The surface this nanobody covers is made of several loops and the strands beside them, where aromatic and aliphatic side chains lie among a few charged ones. It belongs to a cupin domain-containing protein from Sphaerobacter thermophilus. Every structure here is modelled, and each effect on binding comes from scoring a predicted interface, not from measurement.

Target sequence: MTEFLLTPSGERRLQVIESHIEPGGGSGDGLYSLPADAEFVHVIAGRLDIEVEGNHYHLTAGDSLTFPARSPHCWRNPSADEVTHVIWVLAPSPW

Starting nanobody, numbered sequentially along the chain: DVQLQASGGGSVQAGGSLRLSCVASQNLSSIQMMGWYRQVPGSQRERVALIIFSSGFYAGSVEGRFTISRDNAKNSIYLQMNNLKPEDSAVYYCRAASGEIYWGQGTQVTVSS

In silico complex, binder last:
């Protein structure tokens, strides 16, 4: 997985992250949480499966999801052969 | 609660190296975002390095000289600091971001010219 921080160092109001997720790649085993209010994901290309508080979402290119960043969540690229390209936004920045 | 224990600070001459360690009280495999911050007296803590899953990101002032890494088997993250400069002198803190923010106690780094 390759990630880029797209907002400047020191910006606290939001953090934007660009991610390229290899086939079968994901957030790893188990659920995680972040100390922010909102988390937003937009799929630019490929697919992303995401679980938030037991609810499952299957996103494809052009889809978006917004959820509380503190809710336990995890995600995975379910594709066997395509890279998934996404933008994440966290508000406020958890950094 | 996650408890973090930072160590490895000390005094070194400019150009030298130090390696900071941060040991967590619980398994780091569920904590995907961690980092190192530093603070000089009279200033706010500034972000030095982040590790998000396995990817490291750095403040411009330390890029190319510092490397953040994690070892889940040892429940630890590290900051390798090379080519140290007097302006790197600070108290260094490790931080974990889960549902909450957890800080370690500081470890002093002093770089003499």
């Amino acid at each position: 997985m390759t990630e880029f921080l797209l907002t400047p160092s020191g910006e606290r109001r939001l953090q934007v992250i660009e991610s390229h997720i290899e086939p079968g790649g994901g957030s790893g085993d188990g659920l995680y949480s972040l100390p922010a209010d909102a988390e937003f994901v937009h799929v630019i290309a490929g697919r992303l499966d995401i679980e938030v508080e037991g609810n499952h979402y299957h996103l494809t290119a052009g889809d978006s999801l917004t959820f509380p960043a503190r809710s336990p969540h995890c995600w995975r690229n379910p594709s066997a052969d395509e890279v998934t390209h996404v933008i994440w936004v966290l508000a406020p920045s958890p950094w | 609660d996650v408890q973090l224990q930072a160590s490895g600070g000390g005094s070194v001459q400019a150009g030298g190296s130090l390696r900071l360690s941060c040991v967590a009280s619980q398994n780091l495999s569920s904590i995907q975002m961690m980092g190192w911050y530093r603070q000089v007296p009279g200033s706010q803590r500034e972000r030095v390095a982040l590790i998000i899953f396995s990817s490291g990101f750095y403040a411009g002032s330390v890029e190319g000289r510092f490397t953040i890494s994690r070892d889940n088997a040892k429940n630890s993250i590290y900051l390798q600091m090379n080519n140290l400069k007097p302006e790197d002198s600070a108290v260094y803190y490790c931080r974990a971001a889960s549902g909450e923010i957890y800080w370690g106690q500081g470890t002093q780094v002093t770089v003499s010219s």

What does G99A do in CDR3 of the starting design? The predicted effect is positive, and Ala99 is carried forward. Like glycine, it only grazes the target's Ser33, Leu34, Pro35 and Arg70, while the binder's Phe57 loses contact with target Phe4. The contacts do not explain the gain, though alanine may help by making the loop less flexible.

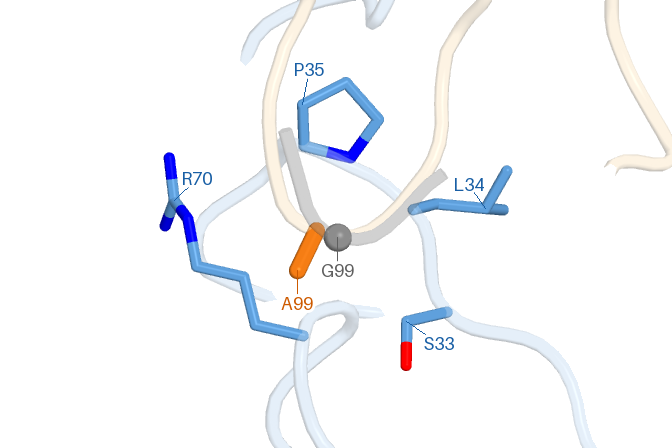
G99A near target Ser33, Leu34, Pro35 and Arg70, with the old side chain gray, the new one orange and target residues blue. Each close-up shows one of several predicted models, with close polar atoms joined by dashes; the text follows the consensus of the predictions, so the two can differ.

How does F53L fare in CDR2? It is inferior by the score, so Phe53 stays. The phenyl ring rests against the target's Met1, Ser27, Tyr32 and Trp75. Leucine loses Tyr32, although the binder's Gln32 gains a hydrogen bond to the target's Ser27 backbone. A flat ring may fill this aromatic site more readily than a branched chain.

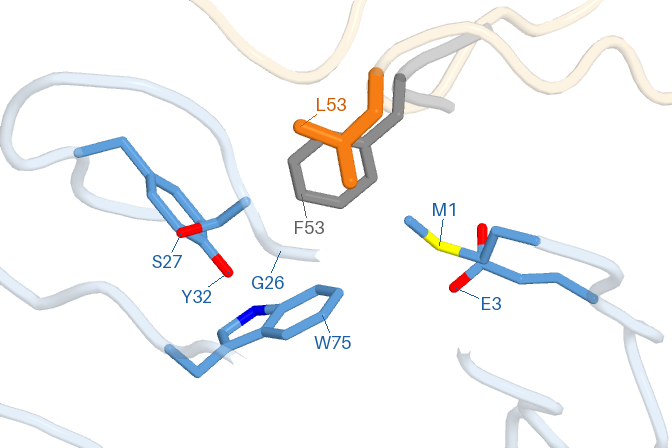
F53L with target Met1, Ser27, Tyr32 and Trp75.

What happens when I52Y and F57H in CDR2 join S98A in CDR3? This step is predicted to be helpful, and all three are kept. Where Ile52 meets only the target's Trp95, the longer tyrosine also reaches Glu3 and Leu34. His57 holds on to target Leu5 but gives up Glu3, and Ala98 remains as peripheral as serine. The binder's Arg47 gains a hydrogen bond to the target's Trp95 backbone, while the binder's Arg95 leaves that tryptophan. Tyrosine's reach is a plausible benefit, but the credit cannot be divided.

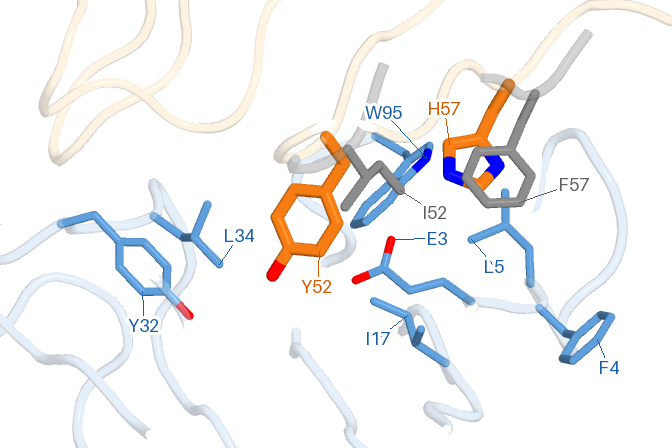
I52Y and F57H with target Glu3, Leu5, Leu34 and Trp95.

What follows from combining Y52K, A98V and E100R? The predicted effect is strongly negative, and the set is dropped. No reliable complex emerges, so the new contacts are unknown. Lysine puts a charge where a ring meets the target's Leu34 and Trp95, valine adds bulk near its Pro35, and arginine reverses a CDR3 charge. Any of these could be responsible.

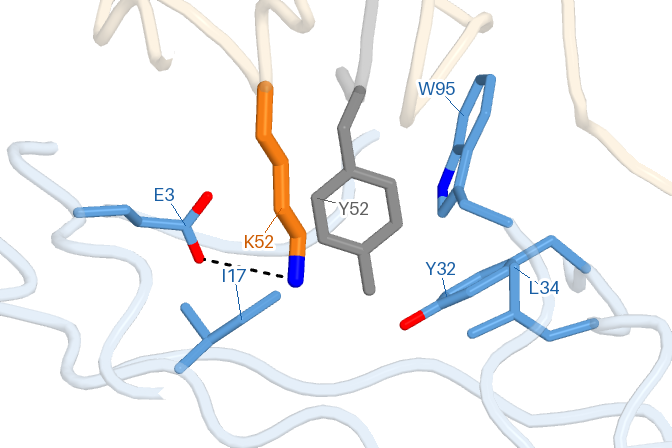
Y52K with target Glu3, Leu34 and Trp95.

And E100W on its own? It is far inferior by the score to the best design so far, and Glu100 stays. Glutamate only skims the target's Pro35, whereas tryptophan lies against its Arg70. An added contact is thus no guarantee of improvement. The lost negative charge may matter near that arginine, though the modelled glutamate forms no salt bridge.

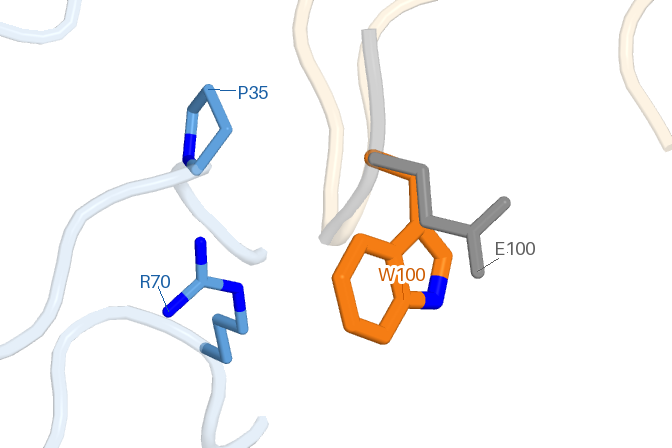
E100W with target Pro35 and Arg70.

What do L28I and S30N do in CDR1? The pair is superior by the score and becomes part of the best design so far. Neither leucine nor isoleucine at 28 has a lasting contact with the target. Ser30 merely brushes the target's Leu31 and Tyr32, but Asn30 settles against its Gly30 and Leu31, and the binder's Gln32 gains a hydrogen bond to the target's Ser27 backbone. A closer fit to this loop may explain the gain, though neither replacement is tested alone.

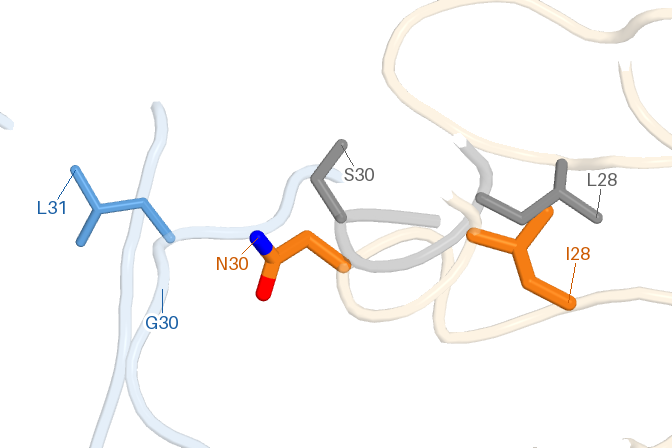
S30N and L28I with target Gly30 and Leu31.

How does the design respond to S55R in CDR2? The replacement is predicted to be harmless, but it brings no clear gain and is not kept. Serine sits at the fringe of the target's Met1 and Glu3. Arginine makes contact with Glu3, as does the binder's His57, yet no salt bridge appears despite the opposite charges.

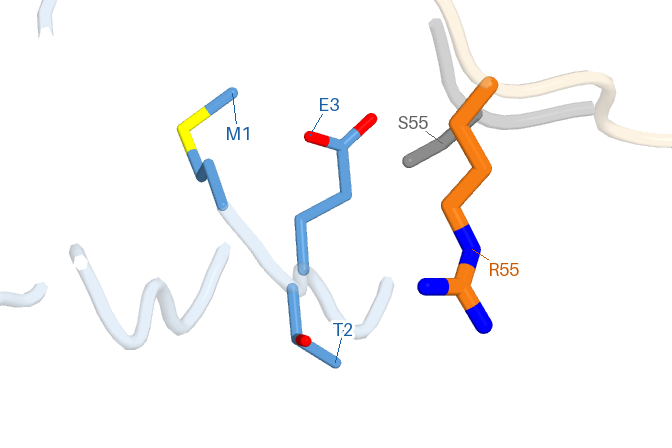
S55R with target Met1, Thr2 and Glu3.

What if F53L comes with R95G in CDR3? The step is predicted to be very harmful and is discarded. Glycine cannot make the hydrogen bond from the binder's Arg95 to the target's Pro94 backbone. Leu53 keeps target Trp75 and picks up Glu3 but loses Met1, Ser27 and Tyr32, while the binder's Tyr52 leaves target Leu34 and Trp95. New hydrogen bonds from binder Ser55 to target Glu3, and contact between binder Tyr37 and target Trp95, do not compensate. Since F53L alone costs less, removing the arginine probably adds to the damage.

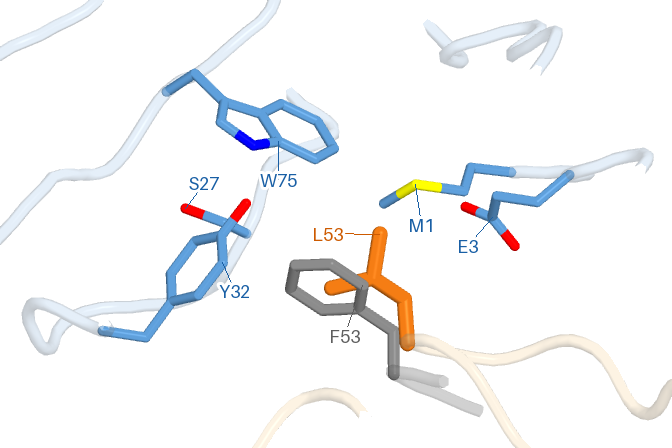
F53L with target Met1, Glu3, Ser27, Tyr32 and Trp75.

Where do Y52F and A98P lead? The result is far inferior by the score, and neither is retained. In the best design so far, Tyr52 spans the target's Glu3, Ile17, Leu34 and Trp95, but this variant cannot be placed with confidence. Phenylalanine lacks the hydroxyl and proline constrains the CDR3 backbone, and the two effects cannot be separated.

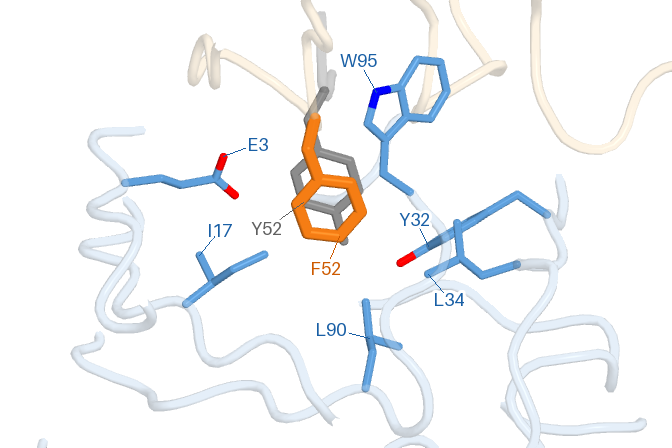
Y52F with target Glu3, Ile17, Leu34 and Trp95.

Suppose Y52F is paired with I101M in CDR3 instead? The predicted effect is strongly negative, so this pair is set aside. Phe52 touches the same four target residues as tyrosine, and Met101 keeps isoleucine's contact with target Pro35 while adding Pro94. These contacts leave the drop unexplained. Either the hydroxyl or isoleucine's compact shape could matter.

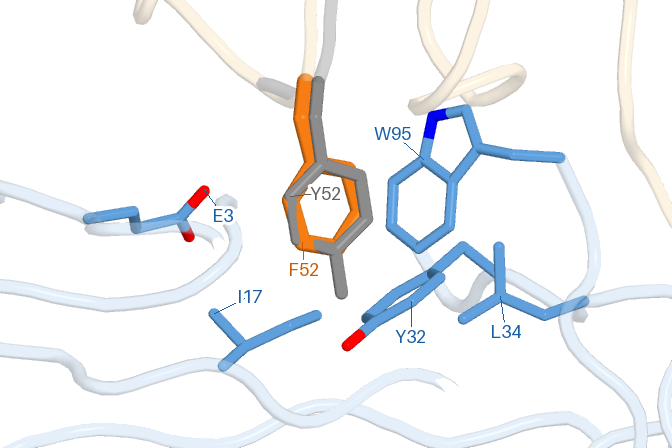
Y52F with target Glu3, Ile17, Tyr32, Leu34 and Trp95.

What about I101L alone? It is predicted to be harmful, and Ile101 remains. Both isomers touch the target's Pro35, but the rest of the interface shifts. The binder's Tyr52 loses target Leu34 and Trp95, and its Gln32 loses the hydrogen bond to target Ser27. Meanwhile, binder Tyr37 and Arg95 meet target Trp95, and binder Arg47 reaches target Ser9. Isoleucine's branch close to the backbone may help set how the nanobody sits.

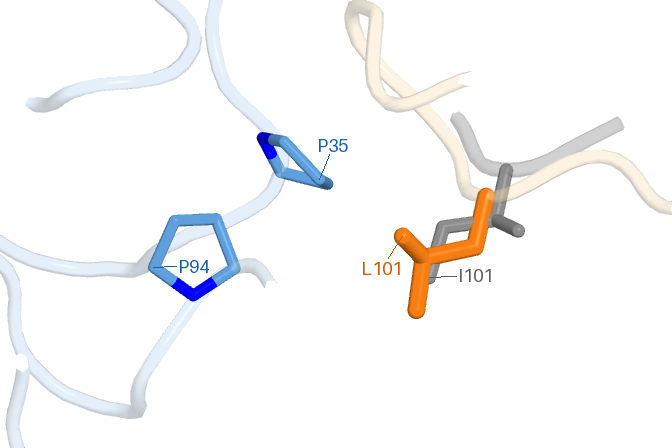
I101L with target Pro35 and Pro94.

How do I51V, F53L and S55R fare together in CDR2? By the score they are about level with the best design so far, which stays unchanged. Position 51 has no regular target contact with either residue, and Arg55, like serine, only grazes target Met1 and Glu3. Leu53 loses target Met1 but this time keeps Tyr32. The binder's Tyr52 trades target Glu3 and Ile17 for contact and a hydrogen bond with Tyr32, and its Asn30 leaves target Gly30. Leucine may be tolerable when the target's Tyr32 stays covered.

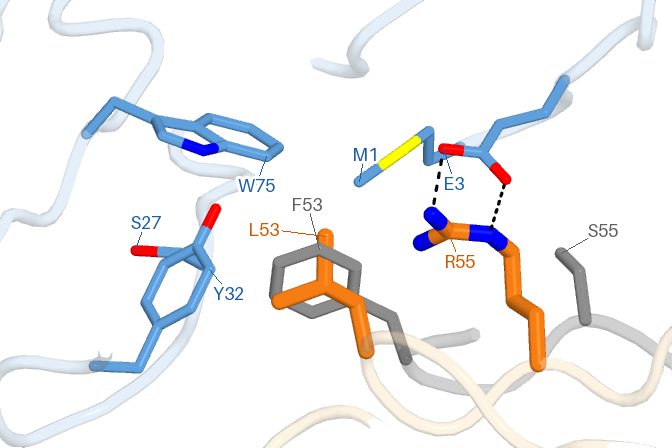
F53L and S55R with target Met1, Glu3, Ser27, Tyr32 and Trp75.

What is the effect of S55Y, A99Y and E100I? The combination is predicted to be very harmful and is not adopted. In the best design so far, the Ala99 backbone forms a hydrogen bond with the target's Arg70, and Tyr99 replaces it with simple contact. Tyr55 reaches target Glu3, Ile100 stays marginal to target Pro35, and the binder's Tyr52 loses target Trp95. The lost bond, contact and charge are all possible causes.

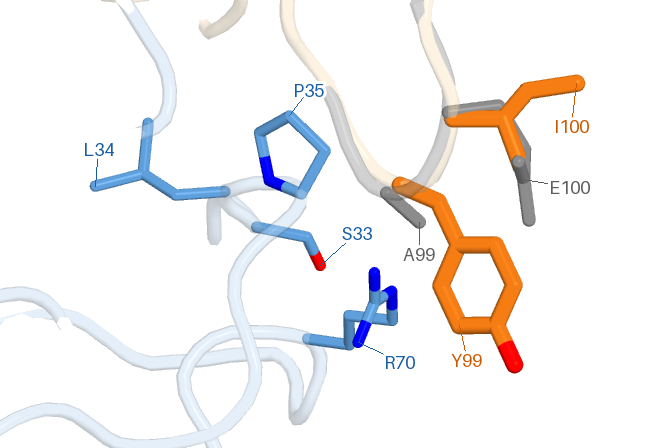
A99Y and E100I with target Ser33, Leu34, Pro35 and Arg70.

What comes of L50F, A98W and E100S? The predicted effect is strongly negative, and all three are left behind. The model finds no dependable binding arrangement. The binder's Leu50 already lies against target Trp95, and its Ala98 is near target Ser33, Leu34 and Pro35, so large rings could crowd either site. The charge at 100 is also gone.

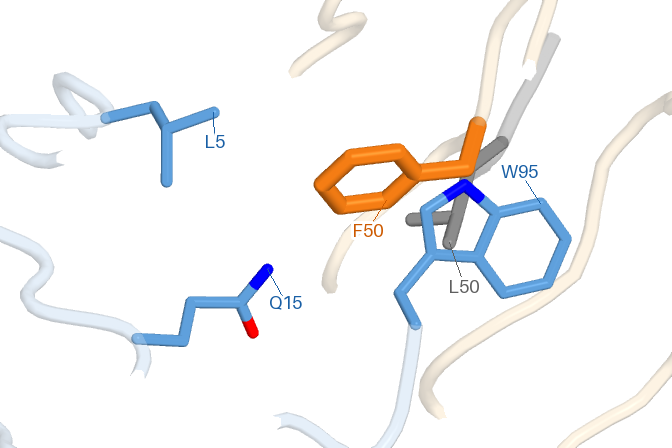
L50F with target Leu5, Gln15 and Trp95.

How does Y52L compare by itself? It is inferior by the score, and tyrosine is retained. Leucine still touches the target's Glu3 and Ile17 but loses Leu34 and Trp95, though the binder's Arg95 regains contact with that tryptophan. This isolated replacement suggests that tyrosine's span across the site is useful.

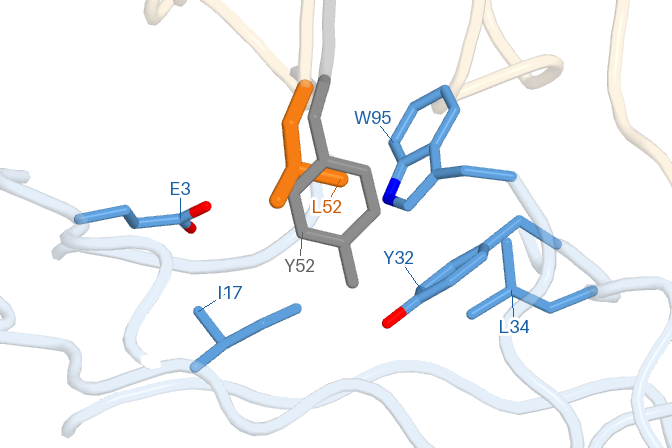
Y52L with target Glu3, Ile17, Leu34 and Trp95.

What happens with Y52I, A99G and E100S? The step is far inferior by the score and is not kept. Ile52 retains target Glu3 and Trp95 but loses Ile17 and Leu34. Gly99 lacks the backbone hydrogen bond to target Arg70, and Ser100 hardly meets target Pro35. The binder's Met33 also leaves target Pro94, while its His57 and Arg95 gain target Glu3 and Trp95, respectively. Undoing two earlier replacements and removing the glutamate may all contribute.

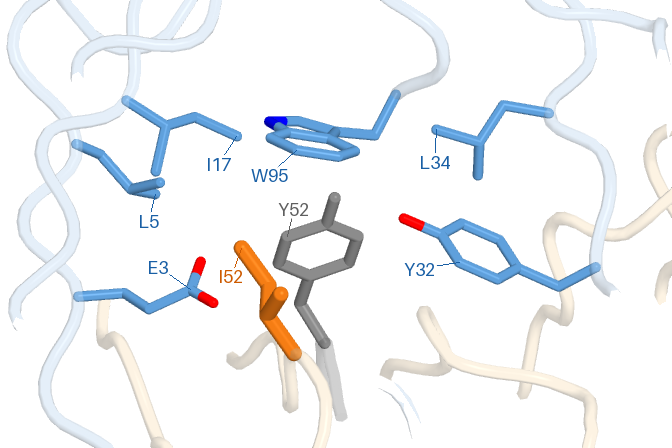
Y52I with target Glu3, Ile17, Leu34 and Trp95.

The best design overall carries L28I, S30N, I52Y, F57H, S98A and G99A. It is far superior to the start by the score, and its interface is predicted with confidence.

Final sequence: DVQLQASGGGSVQAGGSLRLSCVASQNISNIQMMGWYRQVPGSQRERVALIYFSSGHYAGSVEGRFTISRDNAKNSIYLQMNNLKPEDSAVYYCRAAAAEIYWGQGTQVTVSS

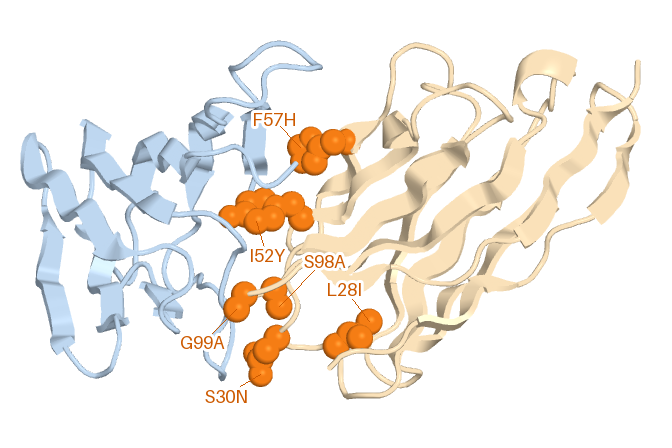
The final complex, with the target pale blue, the binder pale orange and the side chains that differ from the start as orange spheres.

The predictions favor a binder that surrounds the target's Trp95 with Met33, Leu50 and Tyr52, the tyrosine also spanning target Glu3, Ile17 and Leu34. They favor hydrogen-bond donors for the nearby target backbone, with binder Tyr37 and Arg47 serving Trp95 and binder Arg95 serving Pro94. Phenylalanine at 53 suits the target's Tyr32 and Trp75, polar Asn30 and Gln32 fit the target loop from Ser27 to Tyr32, and His57 covers target Leu5.

Near the target's Pro35 and Arg70, the predictions favor alanines at binder positions 97 to 99, glutamate at 100 and isoleucine at 101. They argue against shortening Tyr52, removing the binder's Arg95, placing larger residues or proline at 98, and replacing Glu100, although much of that evidence comes from combined replacements. Arginine at 55 appears tolerated but offers no predicted gain.